# Nanobody substitutions against a UPF0033 protein

An arginine on a helix of the target, the UPF0033 domain-containing protein from Swaminathania salitolerans, meets the starting nanobody through a salt bridge, a hydrogen bond and contact with an aromatic ring. The changes in binding described here come from a computer model's assessment of predicted structures, so neither structures nor outcomes are measured.

Target sequence: MHTVDITQQTCPMTTVYVRLALDRTPVAQTLEIVLKGKEPHDNVIRLLKTLQQEIVQEAVLDEQELLYRIIVNKS

Starting nanobody: QVQLQESGGGLVQTGGSLRLSCKASGRTSSIKVDAWSRQAPGKQREFVASIVIKYGETYYSGSVKGRFTVSRDNAKETVYLQMNDLKPEDSAVYYCAAPTLEEEGGRFHIPYYWGRGTQVTVSS

This is the structural model for those sequences.
């Protein structure tokens, strides 16, 4: 499983880095994305749906800090 | 080793224009983005603009959209920031950045290469 932590990034760069990490994740392997904020979360979900990637898990890691985890199966 | 050198800063009146340049040396294929950030006294460094090298896609902060244009000359390995309709609030040190994507043990890291900065001062 590959991991990218973009909690220190702001839009629009959050989606840019997820896209770059996906490009480097081998097909049939998973990518864990850790991010902060509602807007980055919604933008990343939209990107993944546009790229037709399977989201296999979504989790809220911290509700107060708006910390999220998304796990993607690279297709 | 990647090294970034900004130029083109200076003093300009409100409504004026400046063009910043950033020349890179030692660039590797792991660098996919060129970016500009700025920092005014007492403020945190903030994103200004970026260009994705492979696709030429550009991104801007809301405060500069419509006034600033980022572009790249691939042959010269130089990125530009054209700044039009400058305002006093645009006064800052402008930094060229080259964020990379590096992997160790399945974890991606996003280290940034930074230039030394160039001062832009917009007078009223």
């Amino acid at each position: 499983m590959h991991t990218v932590d973009i909690t220190q990034q702001t839009c629009p760069m959050t989606t840019v880095y997820v896209r770059l990490a996906l490009d480097r994740t081998p097909v049939a392997q998973t990518l864990e994305i850790v991010l902060k904020g509602k807007e980055p979360h919604d933008n990343v979900i939209r990107l993944l749906k546009t790229l037709q990637q399977e989201i296999v898990q979504e989790a809220v890691l911290d509700e107060q800090e708006l910390l999220y985890r998304i796990i993607v199966n690279k297709s | 080793q990647v090294q970034l050198q900004e130029s083109g800063g200076g003093l300009v009146q409100t409504g004026g224009s400046l063009r910043l340049s950033c020349k890179a040396s030692g660039r590797t294929s792991s660098i996919k983005v060129d970016a500009w950030s700025r920092q005014a006294p007492g403020k945190q460094r903030e994103f200004v603009a970026s260009i994705v090298i492979k696709y030429g896609e550009t991104y801007y902060s809301g405060s500069v959209k419509g006034r600033f244009t980022v572009s790249r000359d691939n042959a010269k390995e130089t990125v530009y920031l054209q700044m039009n309709d400058l305002k006093p609030e645009d006064s800052a040190v402008y930094y060229c950045a080259a964020p990379t994507l590096e992997e160790e043990g399945g974890r991606f890291h996003i280290p940034y290469y930074w230039g030394r900065g160039t001062q832009v001062t917009v007078s009223s």

Numbering is sequential along each chain and follows no antibody scheme. Here, residues numbered up to 31 are the target's, and the rest are the binder's. Each trial alters the template, the best design so far, and is compared with it.

## Trial 1: Phenylalanine in place of Tyr112

Tyr112 in CDR3 hydrogen-bonds to target Gln9 and Tyr17. What happens without its hydroxyl?

Prediction: Computed affinity decreases, and the template stays. Phenylalanine rests against Tyr17 but cannot form those bonds, which probably explains the loss.

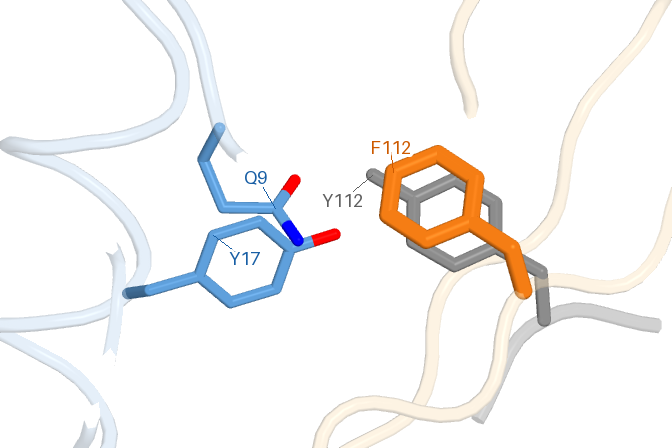
Phenylalanine (orange) in place of Tyr112 (gray), with target Gln9 and Tyr17 (blue). In every panel, a dashed line is a polar contact in that particular model; only those that persist from model to model count as bonds in the text.

## Trial 2: Valine in place of Glu102

Glu102 in CDR3 has no lasting contact with the target. Does a nonpolar replacement matter?

Prediction: Modelled affinity is about the same, so the template stands. Valine makes no steady contact either, suggesting that this position lies outside the interface.

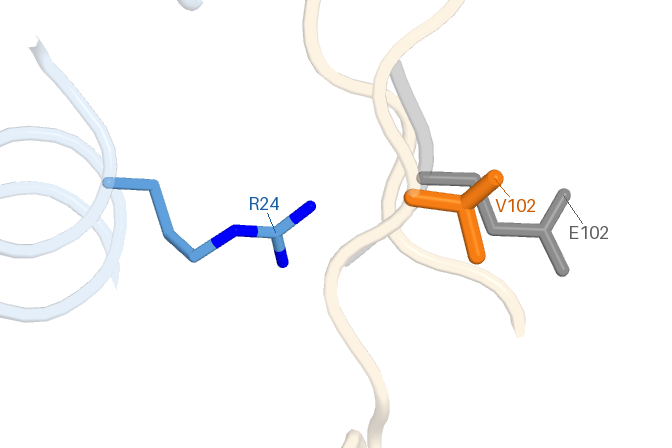
Valine in place of Glu102, with target Arg24.

## Trial 3: Aspartate in place of Gly56

Gly56 in CDR2 makes no consistent target contact. What does an acidic side chain do here?

Prediction: Computed affinity increases greatly, and this design becomes the template. Asp56 also stays off the target, but neighbouring Lys54 and Tyr55 now lie against target Leu20. Aspartate, being less flexible than glycine, may favor a loop shape that presents them.

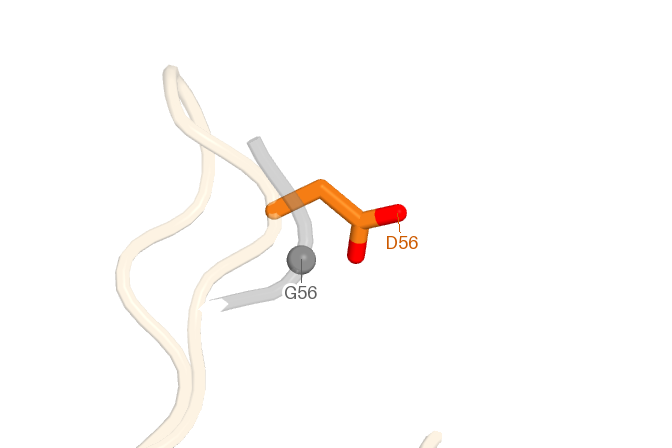
Aspartate in place of Gly56, with no target residue near enough to show.

## Trial 4: Valine in place of Pro99, lysine in place of Gly106

In CDR3, Pro99 grazes target Tyr17, while Gly106 shares a backbone hydrogen bond with Thr3. How does the pair of substitutions fare?

Prediction: It is expected to improve binding, and both join the template. Val99 packs against Tyr17, and Lys106 keeps the backbone bond while reaching Met1 and His2. Tyr112 regains a hydrogen bond to Tyr17, and Ile110 leaves Gln9. Added packing may explain the gain, though neither substitution can be credited alone.

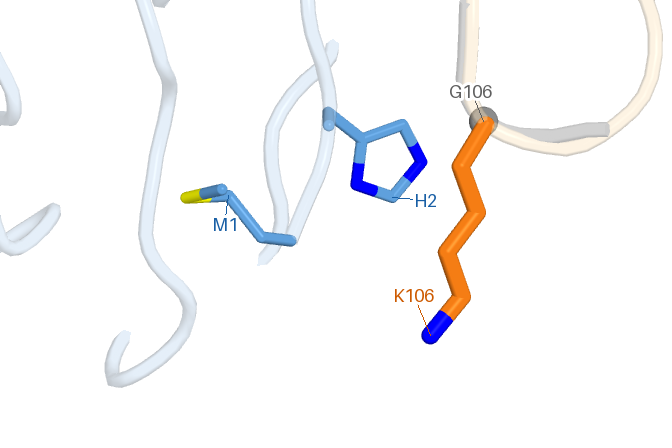
Lysine in place of Gly106, with target Met1 and His2.

## Trial 5: Asparagine in place of Lys54

Lys54 in CDR2 touches target Leu20 and forms a salt bridge with Asp23. What follows from removing its charge?

Prediction: Modelled affinity holds steady, and Lys54 is retained. Asparagine still touches Leu20. The salt bridge and a hydrogen bond from Tyr59 to target Arg19 disappear, so both seem dispensable.

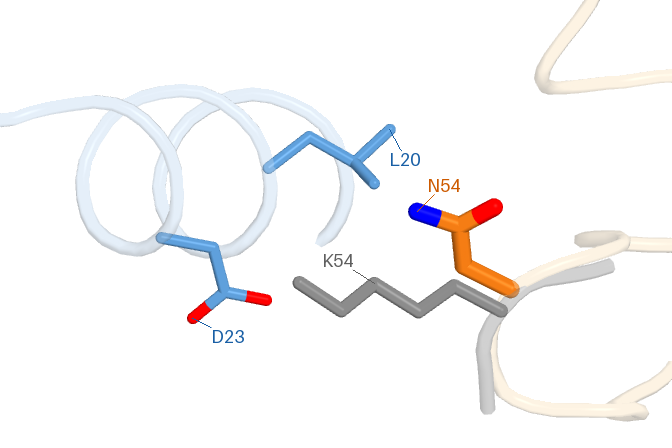
Asparagine in place of Lys54, with target Leu20 and Asp23.

## Trial 6: Tyrosine in place of Leu101, methionine in place of Phe108

In CDR3, Leu101 touches target Leu20, and its backbone bonds to Arg24. Phe108 sits among His2, Val4, Ala21, Arg24 and Leu31, its backbone paired with that of Thr3. What if both change?

Prediction: Computed affinity decreases sharply, and neither substitution is kept. Tyr101 leans on Arg24 without leucine's contacts, while Met108 misses Val4 and Leu31. Contacts in CDR1 and CDR2 also shift. Poorer nonpolar fit at either position could be responsible.

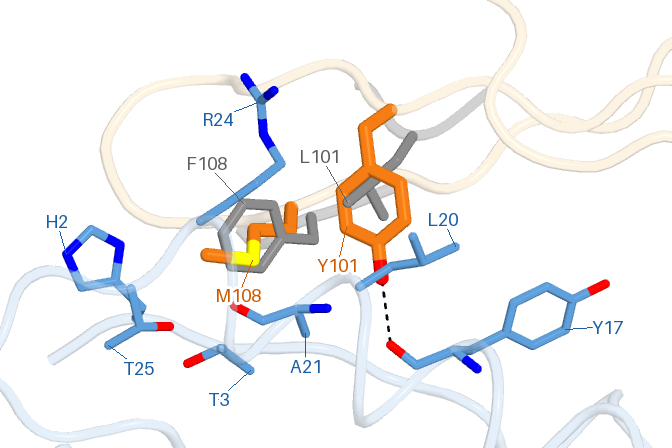
Methionine in place of Phe108 and tyrosine in place of Leu101, with target His2, Thr3, Tyr17, Leu20, Ala21 and Arg24.

## Trial 7: Glutamate in place of Leu101

Leu101 contacts both nonpolar Leu20 and positive Arg24 on the target. How does an acid fare there?

Prediction: It is expected to impair binding severely and is dropped. Glutamate keeps leucine's contacts and adds a salt bridge to Arg24, so contacts alone do not explain this. Partly burying a charge beside Leu20 may cost more than the bridge returns.

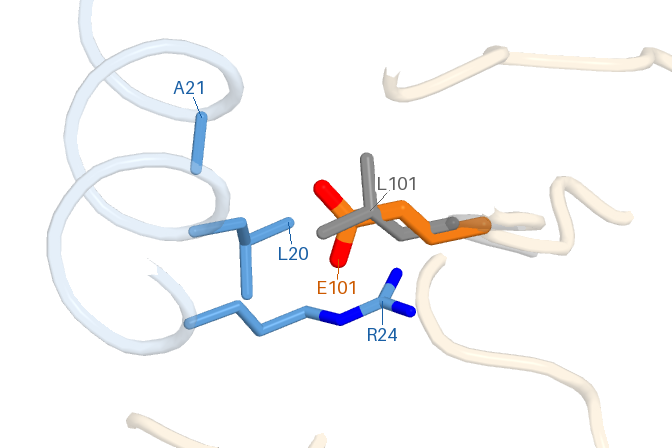
Glutamate in place of Leu101, with target Leu20, Ala21 and Arg24.

## Trial 8: Arginine in place of both Lys54 and Glu103

Lys54 meets target Leu20 and Asp23, while Glu103 in CDR3 hydrogen-bonds to His2 and forms a salt bridge with Arg24. What do two arginines do?

Prediction: Modelled affinity decreases greatly, leaving the template unchanged. Arg54 preserves lysine's contacts, Arg103 trades glutamate's for a like charge near Arg24, and Tyr59 loses its bond to Arg19. This trial cannot assign the loss to either substitution.

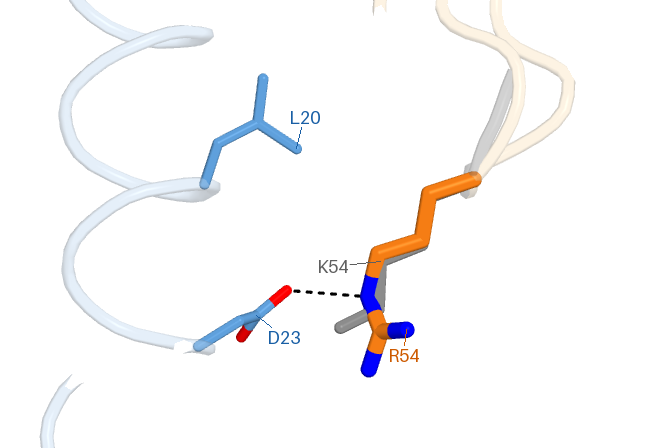
Arginine in place of Lys54, with target Leu20 and Asp23.

## Trial 9: Leucine in place of Val52, tryptophan in place of Val99

Val52 in CDR2 rests on target Val16, and Val99 on Tyr17. What comes of enlarging both?

Prediction: The pair is expected to impair binding heavily and is discarded. The nanobody cannot be placed reliably on the target, so its contacts are unknown. Crowding against the helix is one possibility.

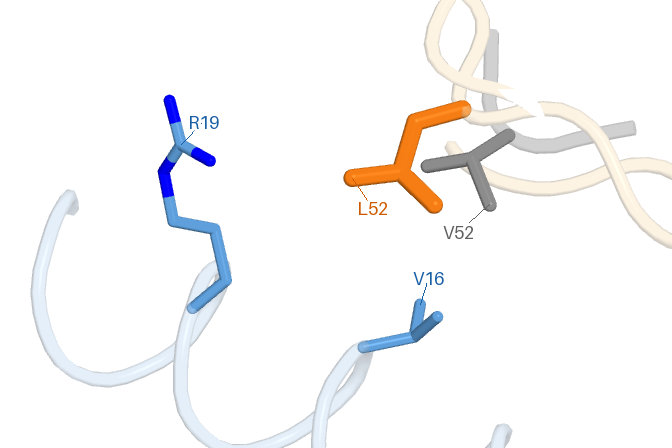
Leucine in place of Val52, with target Val16 and Arg19.

## Trial 10: Glutamine in place of Arg107, serine in place of Phe108

Arg107 in CDR3 brushes target Thr3 and Asp5, and Phe108 fills a pocket between helix and strands. How do smaller polar residues compare?

Prediction: Computed affinity decreases steeply, and the template stands. Gln107 settles on Thr3, while Ser108 keeps only the backbone bond and contact with Val4. The emptied pocket is the likelier cause, though it is not isolated.

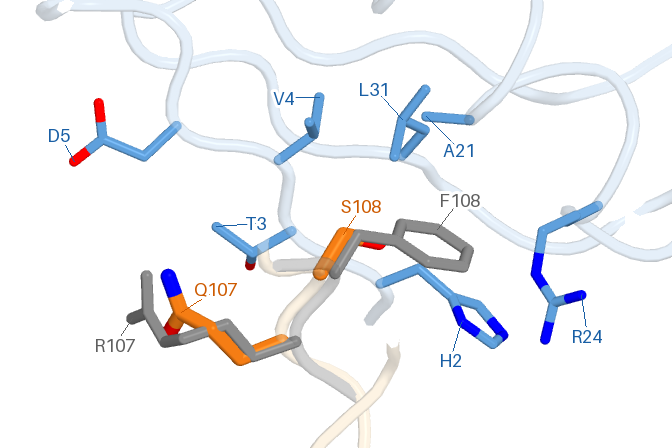
Serine in place of Phe108 and glutamine in place of Arg107, with target His2, Thr3, Val4, Asp5, Ala21, Arg24 and Leu31.

## Trial 11: Phenylalanine in place of Val52, aspartate in place of Glu103

Val52 touches target Val16, and Glu103 engages His2 and Arg24. What if the first grows and the second shortens?

Prediction: A large decrease in modelled affinity rules the pair out. Phe52 spreads over Val16, Arg19 and Leu20, while Asp103 holds His2 but loses the salt bridge. Val33 and Ser50 leave target Met13, and Lys54 leaves Leu20, so the ring may be displacing its neighbours.

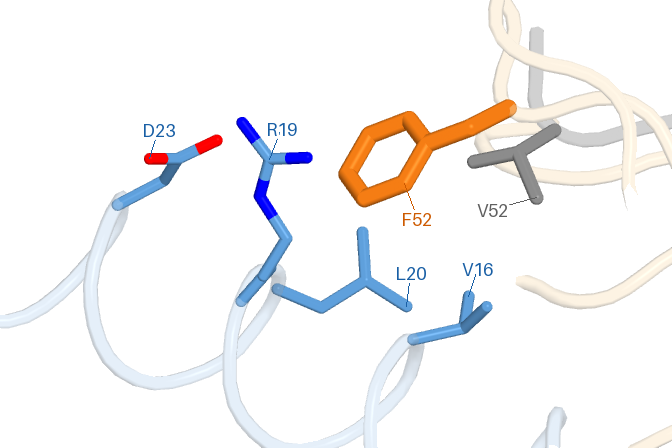
Phenylalanine in place of Val52, with target Val16, Arg19, Leu20 and Asp23.

## Trial 12: Leucine in place of both Val33 and Phe108

Val33 in CDR1 contacts target Met13, and Phe108 occupies the pocket. What is the effect when both change but remain nonpolar?

Prediction: Computed affinity decreases greatly, and neither is adopted. Leu33 adds contact with Tyr17, but Leu108 misses Arg24 and Leu31, and Lys106 comes away from Met1 and His2. An underfilled pocket is plausible, although Leu33 may contribute.

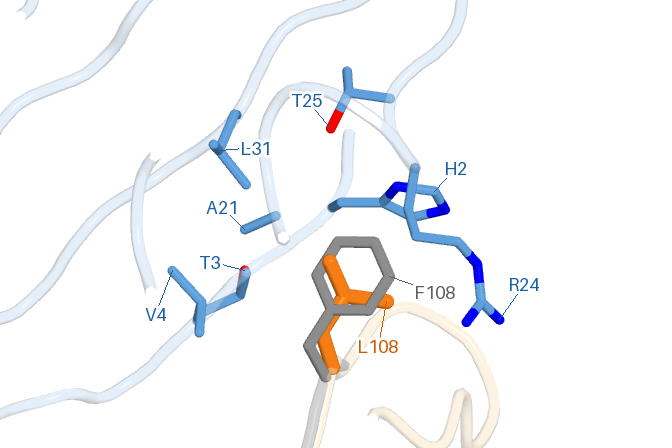
Leucine in place of Phe108, with target His2, Val4, Ala21, Arg24 and Leu31.

## Trial 13: Methionine in place of Val33, phenylalanine in place of Tyr55

Val33 touches target Met13. Tyr55 in CDR2 lies on Arg19 and Leu20, hydrogen-bonding to Asp23 and the Arg19 backbone. How does binding respond to these replacements?

Prediction: They are expected to impair it strongly, so the template stays. Met33 reaches Tyr17 as well as Met13, while Phe55 keeps its packing without the hydrogen bonds. Val99 loses Tyr17, Lys54 loses Leu20, and Tyr112 loses its bond to Gln9. Either the missing hydroxyl or crowding by methionine could account for this.

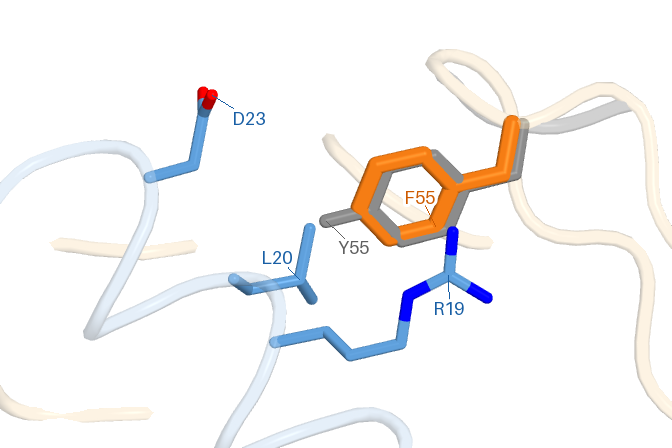
Phenylalanine in place of Tyr55, with target Arg19, Leu20 and Asp23.

## Trial 14: Methionine in place of Lys106, serine in place of Phe108

Lys106 lies along target Met1 and His2, near Phe108 in its pocket. Both bond to the Thr3 backbone. What does this combination do?

Prediction: Modelled affinity decreases sharply, and the pair is set aside. Met106 preserves lysine's contacts, and both new residues hydrogen-bond to His2. Ser108, however, gives up Ala21, Arg24 and Leu31, a loss the added bonds apparently cannot offset.

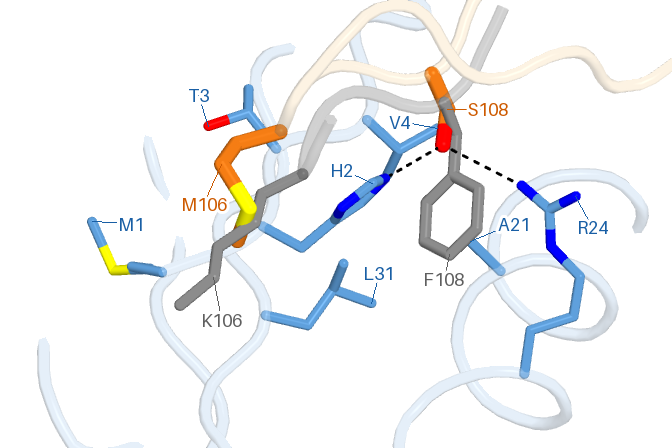
Serine in place of Phe108 and methionine in place of Lys106, with target Met1, His2, Thr3, Val4, Ala21, Arg24 and Leu31.

## Trial 15: Methionine in place of Leu101

Leu101 rests on target Leu20, with a backbone bond to Arg24. How does a more flexible nonpolar chain compare?

Prediction: Computed affinity is essentially unchanged, and leucine remains. Methionine keeps those contacts and adds Tyr17 and Ala21. Nonpolar character seems to matter more here than extra reach.

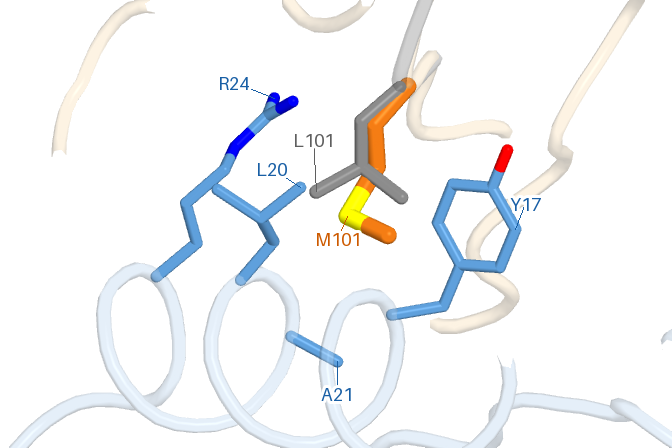
Methionine in place of Leu101, with target Tyr17, Leu20, Ala21 and Arg24.

## Trial 16: Glutamine in place of Phe108

Phe108 touches target His2, Val4, Ala21, Arg24 and Leu31. What happens when an amide replaces its ring?

Prediction: This substitution alone is expected to impair binding severely and is not kept. Glutamine hydrogen-bonds to the Ala21 backbone but misses His2 and Leu31, and Leu101 and Glu103 lose hydrogen bonds. As the paired trials suggest, the pocket appears to need a broad hydrophobic ring.

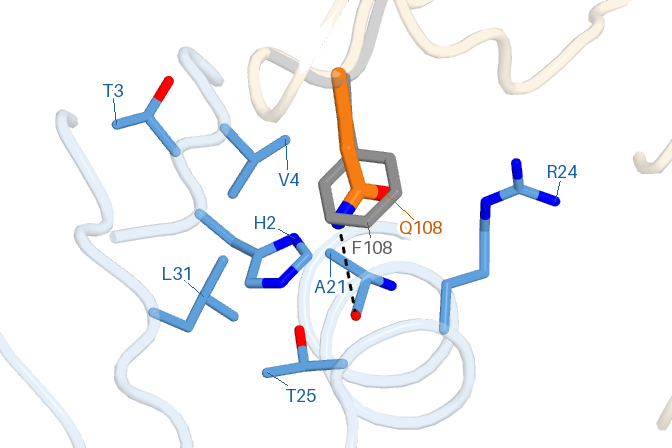
Glutamine in place of Phe108, with target His2, Val4, Ala21, Arg24 and Leu31.

## Trial 17: Isoleucine in place of Val99, glycine in place of Lys106

Val99 contacts target Tyr17, and Lys106 contacts Met1, His2 and Thr3. What if one grows slightly and the other reverts?

Prediction: Modelled affinity stays level, and the template holds. Ile99 still meets Tyr17, while Gly106 keeps only the backbone bond to Thr3. This hints that position 99 supplies the gain in trial 4, unless isoleucine compensates for the missing lysine.

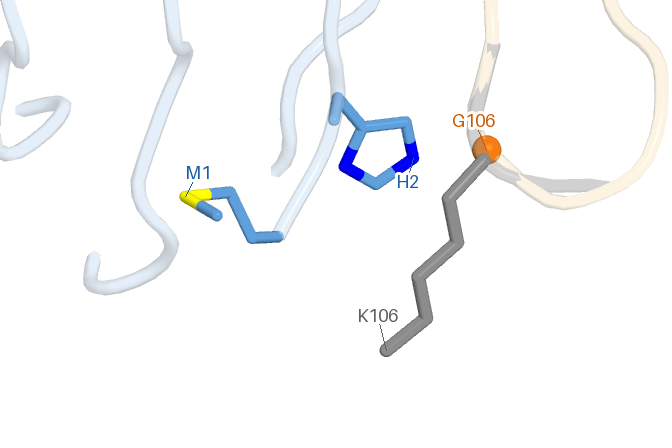
Glycine in place of Lys106, with target Met1 and His2.

## Trial 18: Arginine in place of Glu103

Glu103 hydrogen-bonds to target His2 and pairs with Arg24. What does reversing its charge do on its own?

Prediction: Computed affinity is about the same, and glutamate stays. Arg103 lies against His2 and hydrogen-bonds to the Arg24 backbone, perhaps offsetting the repulsion. The loss in trial 8 therefore seems to come from Arg54 or from the combination.

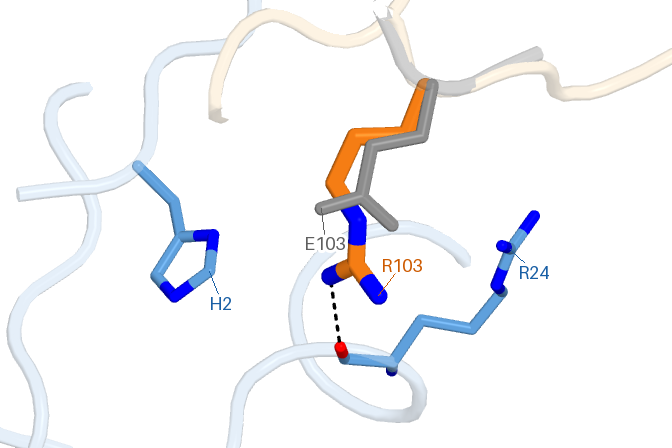
Arginine in place of Glu103, with target His2 and Arg24.

## The final template

The best design comes from trial 4. It carries aspartate in place of Gly56, valine in place of Pro99 and lysine in place of Gly106, and its predicted affinity is far above that of the starting nanobody. Its interface is modelled with confidence.

Final sequence: QVQLQESGGGLVQTGGSLRLSCKASGRTSSIKVDAWSRQAPGKQREFVASIVIKYDETYYSGSVKGRFTVSRDNAKETVYLQMNDLKPEDSAVYYCAAVTLEEEGKRFHIPYYWGRGTQVTVSS

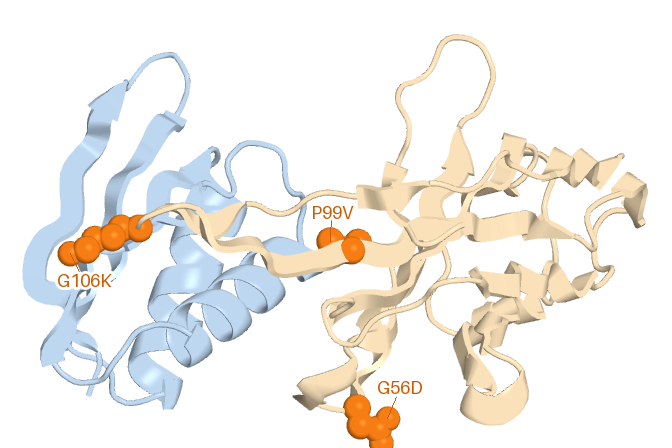
The final complex, with the target pale blue, the binder pale orange and the side chains that differ from the start as orange spheres.

## What this target wants from a binder

In CDR3, the predictions favor phenylalanine at 108, filling the pocket between the target's helix and strands. Every design lacking it fares far worse, although only glutamine is tested alone. They also favor leucine or methionine at 101 beside target Leu20, valine or isoleucine at 99 against Tyr17, and tyrosine at 112 to bond with Gln9 and Tyr17.

In CDR2, they favor aspartate at 56, which seems to help Lys54 and Tyr55 reach the helix. Paired substitutions give less certain support for keeping Tyr55 and Val52, along with Val33 in CDR1. Binder positions 102 and 103 each tolerate a very different side chain, and 54 tolerates asparagine.

The predictions argue against a smaller or polar residue at 108, an acid at 101, removal of the hydroxyl at 112, arginines at both 54 and 103, and probably large side chains at 33, 52 or 99. Overall, they favor snug nonpolar packing and well-placed hydrogen bonds over salt bridges.